Client: The target is Armadillo like helical domain containing 2, from Anolis, or possibly one domain of it.

Target sequence: VEMRIRWPFQLLHWNSQQSMMIMGNVFTILRSWYYTHIKETEEPPLKLIDPIFHHHKIKTYGNYLRNTEQPMEERARAALYIGLLAYTGGVRAAGLASEYIKDMTDILLMPETNGKESIDVLKGLCSVCYINYTNQDVAKDHHLAEVLIAYLDEDENSPDADPDIILVKFWVCYLMTVLCCNNVPFIKLLHEMGGQMLENKLETLCYLEWLGWPRNYAELMVSLLGYKKTNIQLDLGGKD

Starting nanobody: EVQLVESGGGLVQAGGSLRLSCVASGIRVSLAVMAWYRQPPGNERDWVATILASITDYADSVKGRFTVSRDNAKNTLYLQMNSLEPEDTATYYCWDELNTIWGQGTLVTVSS

Predicted complex (target, then binder):
Amino acid sequence: VEMRIRWPFQLLHWNSQQSMMIMGNVFTILRSWYYTHIKETEEPPLKLIDPIFHHHKIKTYGNYLRNTEQPMEERARAALYIGLLAYTGGVRAAGLASEYIKDMTDILLMPETNGKESIDVLKGLCSVCYINYTNQDVAKDHHLAEVLIAYLDEDENSPDADPDIILVKFWVCYLMTVLCCNNVPFIKLLHEMGGQMLENKLETLCYLEWLGWPRNYAELMVSLLGYKKTNIQLDLGGKD
Amino acid sequence: EVQLVESGGGLVQAGGSLRLSCVASGIRVSLAVMAWYRQPPGNERDWVATILASITDYADSVKGRFTVSRDNAKNTLYLQMNSLEPEDTATYYCWDELNTIWGQGTLVTVSS
Repeated sequence: VEMRIRWPFQLLHWNSQQSMMIMGNVFTILRSWYYTHIKETEEPPLKLIDPIFHHHKIKTYGNYLRNTEQPMEERARAALYIGLLAYTGGVRAAGLASEYIKDMTDILLMPETNGKESIDVLKGLCSVCYINYTNQDVAKDHHLAEVLIAYLDEDENSPDADPDIILVKFWVCYLMTVLCCNNVPFIKLLHEMGGQMLENKLETLCYLEWLGWPRNYAELMVSLLGYKKTNIQLDLGGKD
Repeated sequence: EVQLVESGGGLVQAGGSLRLSCVASGIRVSLAVMAWYRQPPGNERDWVATILASITDYADSVKGRFTVSRDNAKNTLYLQMNSLEPEDTATYYCWDELNTIWGQGTLVTVSS
């Protein structure tokens, strides 16, 4: 039996301003992180010609990200910094960061990655993929959708659950929103792959308080995926 | 870096049961797309079952008889095989779809 889907955003094309209105307050926080932790380490101009802003820093943090001798905390932080450099460096910097999307996704799968580290990597992936259709496609090709679905399925009520598991799931919902922004193929992928399990998990997160967040991104994902519940009148009169 | 080690294979009588294990390292089984395949003697590998999060799917030939599950604390994937038939005889492989990595396989022989 095929589930009925409401697609309020399926035929809509979000322009850059609409995307910024929906997503932008979270990126204001991420931009502040850039100025606090990365911008102040920049030196005066070296007179070196760098055709892509942040090129050398992105490569440097890429090496840290890939260095399996580094503590996972430092590797996850490198993912965050690559994302912030990509976001602040323009579309060509985001293009350079594209090669690290697989490495960031792989870190989310590793047994030693804890919730705080996962959040840093998720922030990095949000920043690399924000308003960047090419990087969203790269993330799809490296199976980020599957990883995010599995993250939402983790049992937050387990006595062994990471203390940050709810915040991790909030960042997963936000990243899903970034990946689905103006990306109907990604919306369809999540809907088809996640099915009822994804709907149930998102609904649970909808009823939590999203303190400190500009909106409930689980609720937004329910709407984008067409899972929104109708009233008791389950006819087609309210559709169209 | 990711490694999968199957165990639990052996000789079993038709109608019997057997549980296979796949211990993973380098990846969290709970977050991966994991699958079981089997290769009957002289044949190609056939898909048996897949698990992603709490979503499971099975080949028609094993539905109702085989159950895939995992133990996240042990980072281990299981295949519970019940009502075994001689045609279930095969080398069973654990598969990590995201990293495209196979285990070494474990032989299951079902005697009539």

Where does the nanobody sit?

Consultant: On a mainly helical surface that includes the target's hydrophobic Leu109, Ala150, Met193 and Met197 and acidic Glu146, Asp153 and Glu154. Numbering is sequential along each chain, with no antibody scheme. All structures, and all judgments of whether binding rises, falls or holds, are computed rather than measured.

Client: The binder's Ala53, in CDR2, rests against the target's Ala150 and Asp153. Does A53R confer improved predicted recognition?

Consultant: No, predicted recognition worsens greatly, and the design has no reliable placement. Arginine could in principle pair with Asp153, but probably lacks room here.

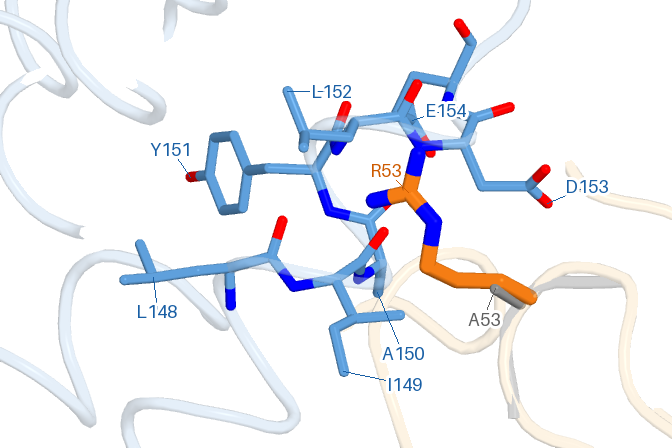
A53R laid onto the earlier pose near the target's Ala150 and Asp153, with the old side chain gray, the new one orange and target residues blue. In every panel, a dashed line is a polar contact in that particular model; only those that persist from model to model count as bonds in the text.

Client: Leu31 in CDR1 touches the target's Leu109, Ala150, Tyr151 and Glu154, while Leu98 in CDR3 touches its Leu109 and His143. Might L31F+L98F be expected to bind more poorly?

Consultant: Yes, poorer binding is expected. Phe98 adds the target's Glu146 and Val147, but Phe31 loses Leu109, and the binder's Ser30 loses its hydrogen bond to the target's Glu154. The rings may be too bulky, though neither can be singled out.

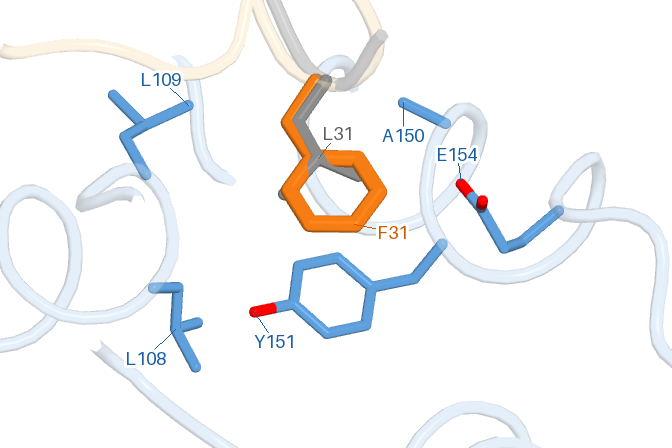
L31F beside the target's Leu109, Ala150, Tyr151 and Glu154.

Client: Next to Ala53, the binder's Ser54 hydrogen-bonds to the target's Asp153 through both backbone and side chain. What is your verdict on A53S+S54D: help, hindrance or neither?

Consultant: A large predicted hindrance, with no trustworthy pose. Asp54 would bring negative charge up to Asp153, making repulsion plausible, but Ser53 may also contribute.

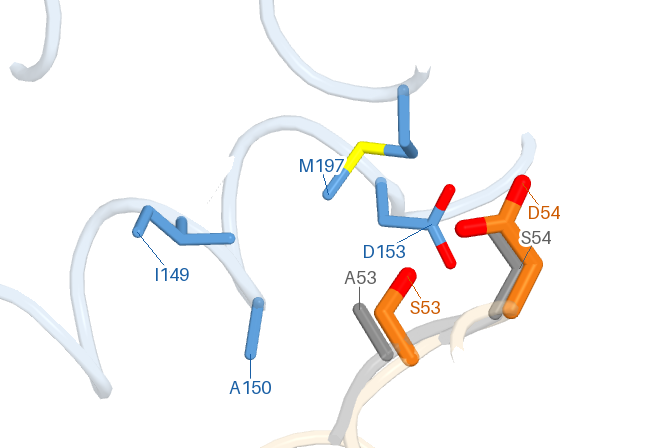
A53S+S54D laid onto the earlier pose near the target's Ala150 and Asp153.

Client: Leu52 in CDR2 leans on the target's Glu146 and Met193, and Leu31 has the contacts I described. Does L31I+L52V improve predicted recognition?

Consultant: No, it is predicted to be far worse, and the binding arrangement is uncertain. Both replacements remain hydrophobic but branch nearer the backbone. Shape may matter, though the pair cannot show at which position.

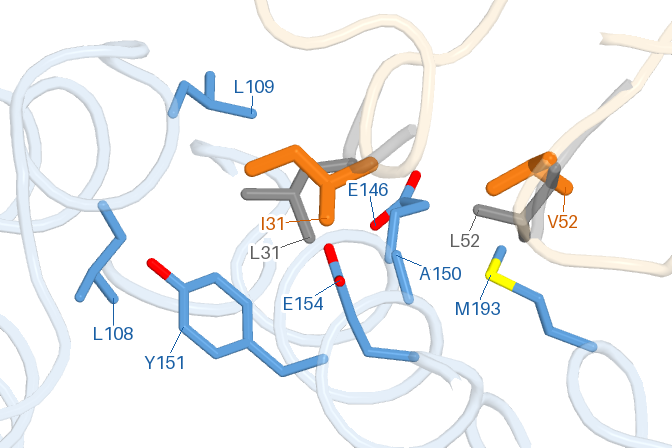
L31I+L52V near the target's Leu109, Glu146, Ala150 and Met193.

Client: Val33 in CDR1 sits against the target's Glu146. Might V33T be expected to bind more poorly?

Consultant: No; it should bind better, and becomes the best design so far. Thr33 only grazes Glu146, so added contact does not explain the gain. A similarly sized but more polar side chain may be a better neighbour for that charge.

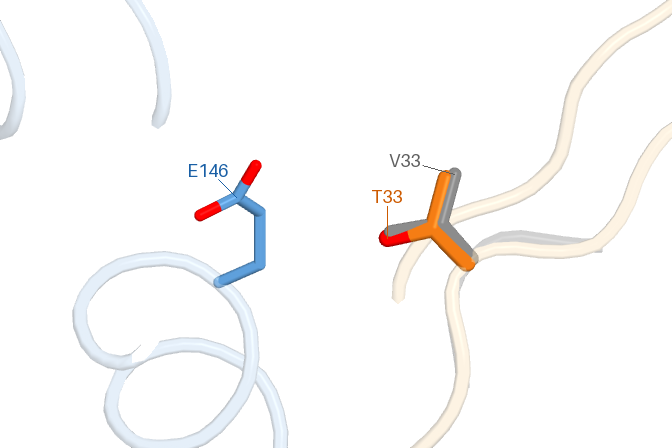
V33T beside the target's Glu146.

Client: Could you give me your verdict on L31K, replacing the leucine between the target's Leu109, Ala150, Tyr151 and Glu154?

Consultant: A severe hindrance in the prediction, leaving no dependable pose. Although Glu154 offers an opposite charge, the other neighbours are largely hydrophobic, and sheltering lysine among them is probably costly.

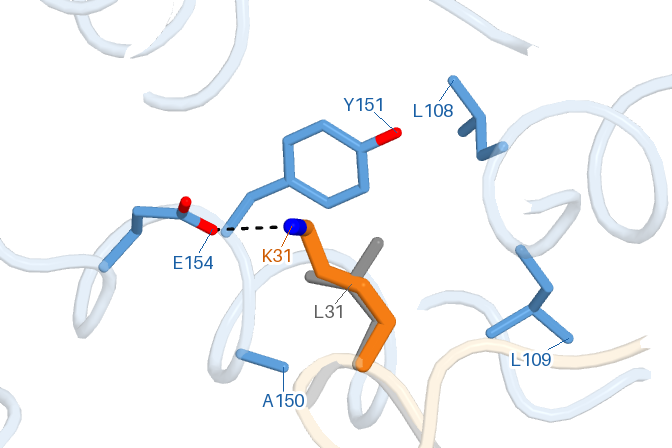
L31K near the target's Leu109, Ala150, Tyr151 and Glu154.

Client: Does L52M, at the binder's contact with the target's Glu146 and Met193, confer improved recognition?

Consultant: No; predicted recognition is essentially unaffected, so the edit is not kept. Met52 retains both contacts and adds the target's Ile149. One flexible hydrophobic side chain seems to serve about as well as the other.

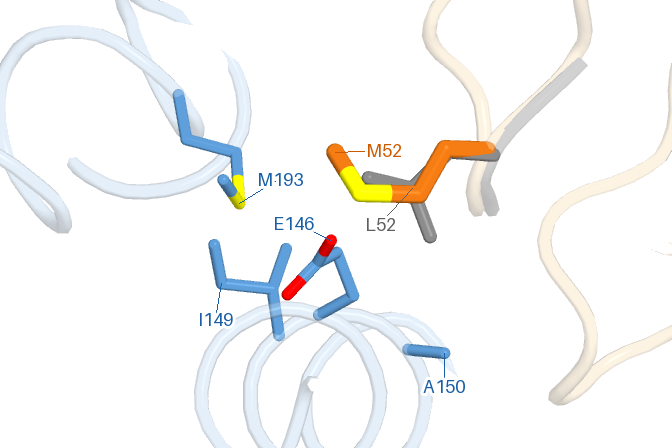
L52M beside the target's Glu146, Ile149 and Met193.

Client: Leu52 still meets the target's Glu146 and Met193, and Leu98 its Leu109 and His143. Might L52R+L98H be expected to bind more poorly?

Consultant: No; it should bind better, and both edits join Thr33 in the best design so far. Arg52 keeps Met193 and His98 keeps Leu109, but each drops its other partner, so contacts do not explain the gain. Arginine may suit the acidic surroundings, although neither edit can claim the credit alone.

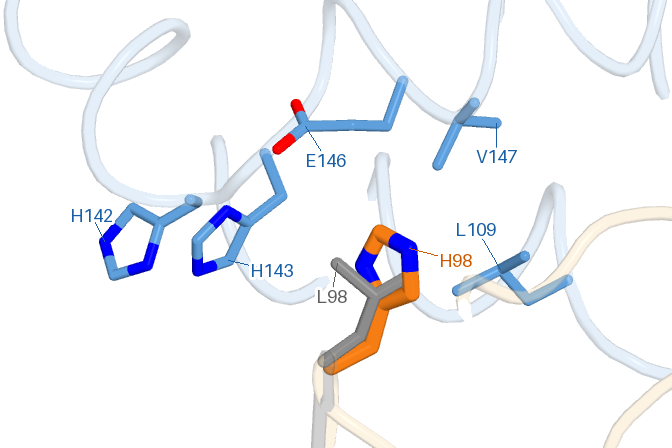
L98H near the target's Leu109, His142 and His143.

Client: Glu97 in CDR3 now touches the target's His143 and lies close to its Glu146. Is E97L a help, a hindrance or neither?

Consultant: A predicted help, carried into the best design so far. Leu97 contacts both His143 and Glu146, although the binder's Leu31 slips off the target's Leu109. The likely benefit is removing repulsion between two glutamates while keeping a side chain that can fill the space.

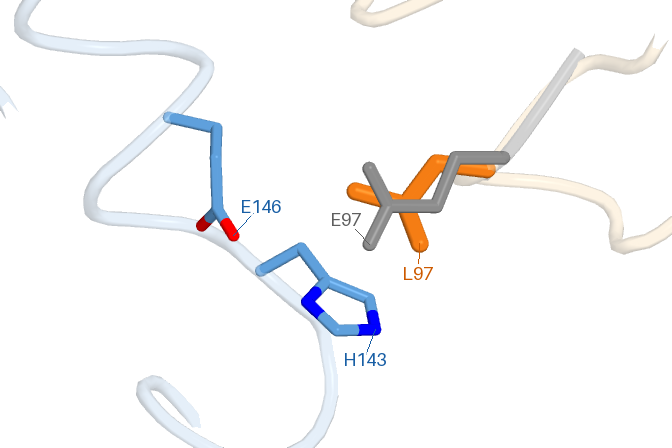
E97L beside the target's His143 and Glu146.

Client: Ser30 in CDR1 hydrogen-bonds to the target's Glu154, and Thr33 grazes its Glu146. Does S30N+T33I confer improved recognition?

Consultant: No, predicted recognition worsens. Ile33 presses against the target's His143 and Glu146, and Leu31 regains Leu109, but Asn30 merely brushes Ala150 and Glu154. The binder's Ala53 and Ser54 also lose their hold on Asp153. The lost hydrogen bonds probably outweigh the added packing, whichever edit is responsible.

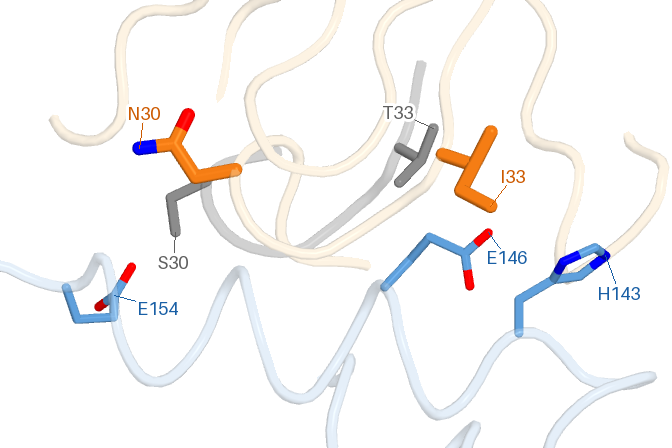
S30N+T33I near the target's His143, Glu146 and Glu154.

Client: Ile27 in CDR1 lies against the target's Leu109. Might I27V be expected to bind more poorly?

Consultant: No; binding should be similar, and Ile27 stays. The shorter valine only skims the target's Leu109 and Pro111, while the binder's Leu31 regains Leu109, perhaps making up the difference.

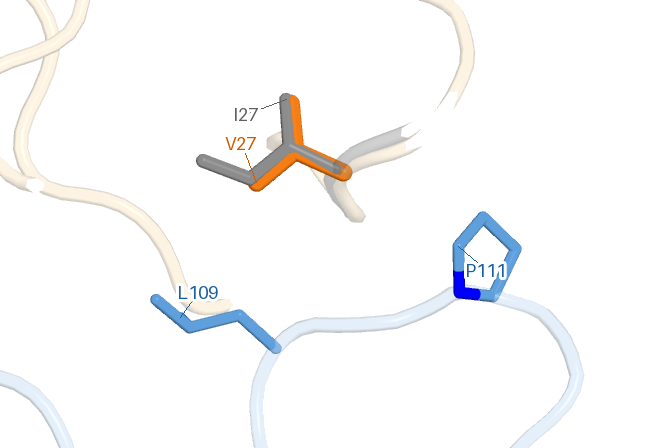
I27V beside the target's Leu109 and Pro111.

Client: In the best design so far, Leu31 touches the target's Ala150, Tyr151 and Glu154. What is your verdict on L31V?

Consultant: Neither help nor hindrance is predicted, so leucine remains. Val31 keeps those contacts and adds Leu109. The binder's Arg28 gains a hydrogen bond to Tyr151 but leaves the target's Met110, and Ile27 leaves Leu109, so the shifts may cancel. Branching near the backbone seems tolerable at 31, which cautions against blaming it for the L31I+L52V result.

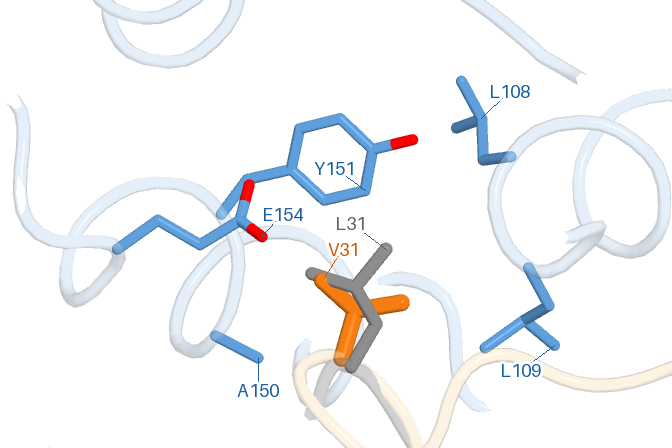
L31V near the target's Leu109, Ala150, Tyr151 and Glu154.

Client: The binder's His98 rests on the target's Leu109. Does H98Q confer improved recognition?

Consultant: No; predicted recognition is about the same, and histidine is retained. Gln98 keeps Leu109 and hydrogen-bonds to the target's Asp106 and the backbone of its His142. Those bonds may only replace ones that the groups would otherwise make with water.

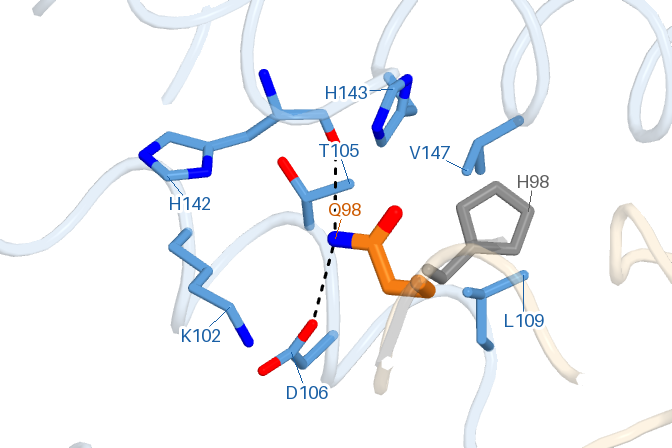
H98Q near the target's Asp106, Leu109 and His142.

Client: Ala53 still sits against the target's Ala150 and Asp153. Might A53R be expected to bind more poorly in the present background?

Consultant: Yes, much poorer binding is expected. This time there is a pose, with Arg53 touching both residues and Leu31 regaining Leu109. However, Ser54 loses its backbone hydrogen bond to Asp153, Ser30 loses its bond to Glu154, and Arg52 loses a contact it had by now made with Glu146. The long side chain appears to push its neighbours out of place.

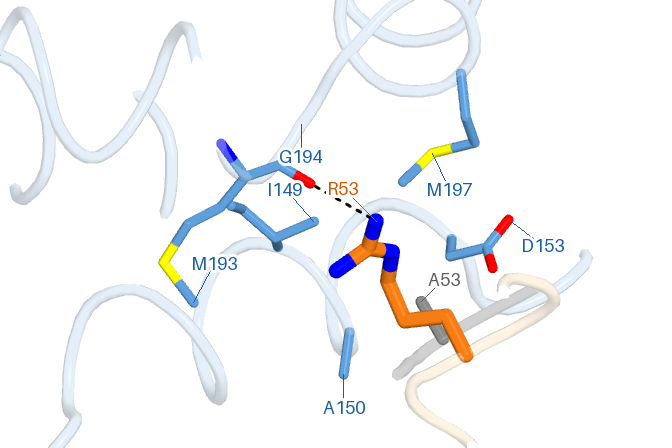
A53R near the target's Ile149, Ala150 and Asp153.

Client: Leu97 lies against the target's His143 and Glu146. Could you give me your verdict on L97M?

Consultant: Neither better nor worse, by prediction, so Leu97 stays. Methionine makes the same contacts. This fits the idea that being uncharged here matters more than exact shape.

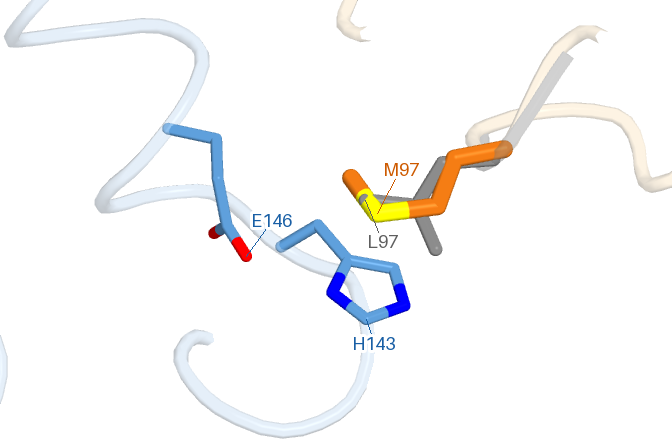
L97M beside the target's His143 and Glu146.

Client: Ile55 in CDR2 covers the target's Gly194 and Met197. Does I55E confer improved recognition?

Consultant: No, predicted recognition worsens. Glu55 hardly reaches either residue, and new contacts from the binder's Arg28 and Leu31 to the target's Leu109 do not compensate. A carboxylate is probably a poor cover for this nonpolar patch.

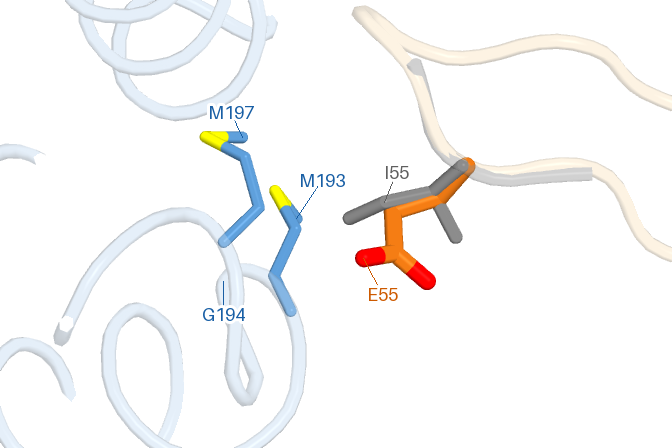
I55E beside the target's Met193, Gly194 and Met197.

Client: Leu31 meets the target's Ala150, Tyr151 and Glu154, and Ser54 hydrogen-bonds to its Asp153. Might L31K+S54T be expected to bind more poorly?

Consultant: Yes, far poorer binding is expected. Thr54 preserves the bonds to Asp153, while Lys31 keeps Ala150 and Tyr151 and forms a salt bridge with Glu154. But the binder's Arg28 loses its own salt bridge to Glu154, despite gaining a bond to the Met110 backbone, and Ser30 loses its hydrogen bond. Lysine may simply displace existing partners. Its earlier result alone makes it the likelier cause, though Thr54 is not tested separately.

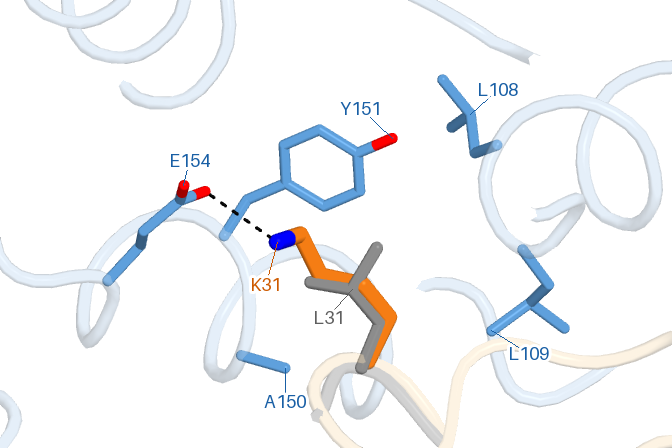
L31K near the target's Ala150, Tyr151 and Glu154.

Client: Which design is best overall?

Consultant: The one carrying V33T+L52R+E97L+L98H. It is predicted to bind far better than the start, with a confidently modelled interface.

Final sequence: EVQLVESGGGLVQAGGSLRLSCVASGIRVSLATMAWYRQPPGNERDWVATIRASITDYADSVKGRFTVSRDNAKNTLYLQMNSLEPEDTATYYCWDLHNTIWGQGTLVTVSS

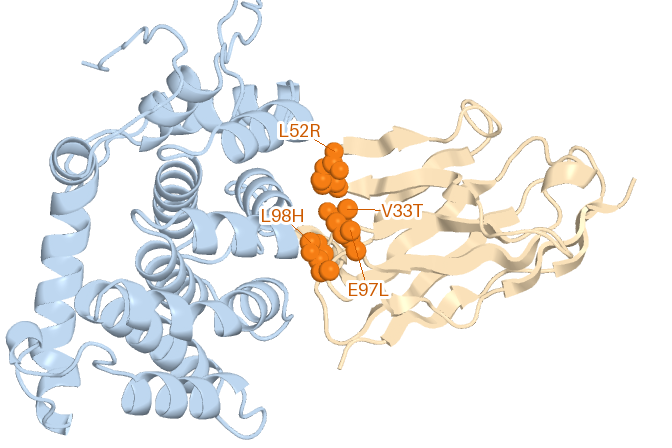
The final complex, with the target pale blue, the binder pale orange and side chains that differ from the start as orange spheres.

Client: What does this target want from a binder?

Consultant: In CDR1, the predictions favor a modest hydrophobic side chain at 31, leucine or valine, against the target's Ala150 and Tyr151, with isoleucine or valine at 27 near its Leu109. The binder's Arg28 grips the backbone of Leu109 and shares Glu154 with Ser30. In CDR2, they favor small Ala53, Ser54 hydrogen-bonding to the target's Asp153, and hydrophobic Ile55 over its Gly194 and Met197.

Around the target's His143 and Glu146, they favor threonine at 33 and uncharged leucine or methionine at 97. Arg52 against the target's Met193 and His98 against its Leu109 are favored as a pair, with glutamine an equal alternative at 98.

They argue against arginine at 53, lysine at 31, glutamate at 55 or 97 and, less certainly, aspartate at 54. Extra contacts alone bring no assured gain in predicted binding, and designs that break the hydrogen bonds to the target's Asp153 or Glu154 consistently fare worse.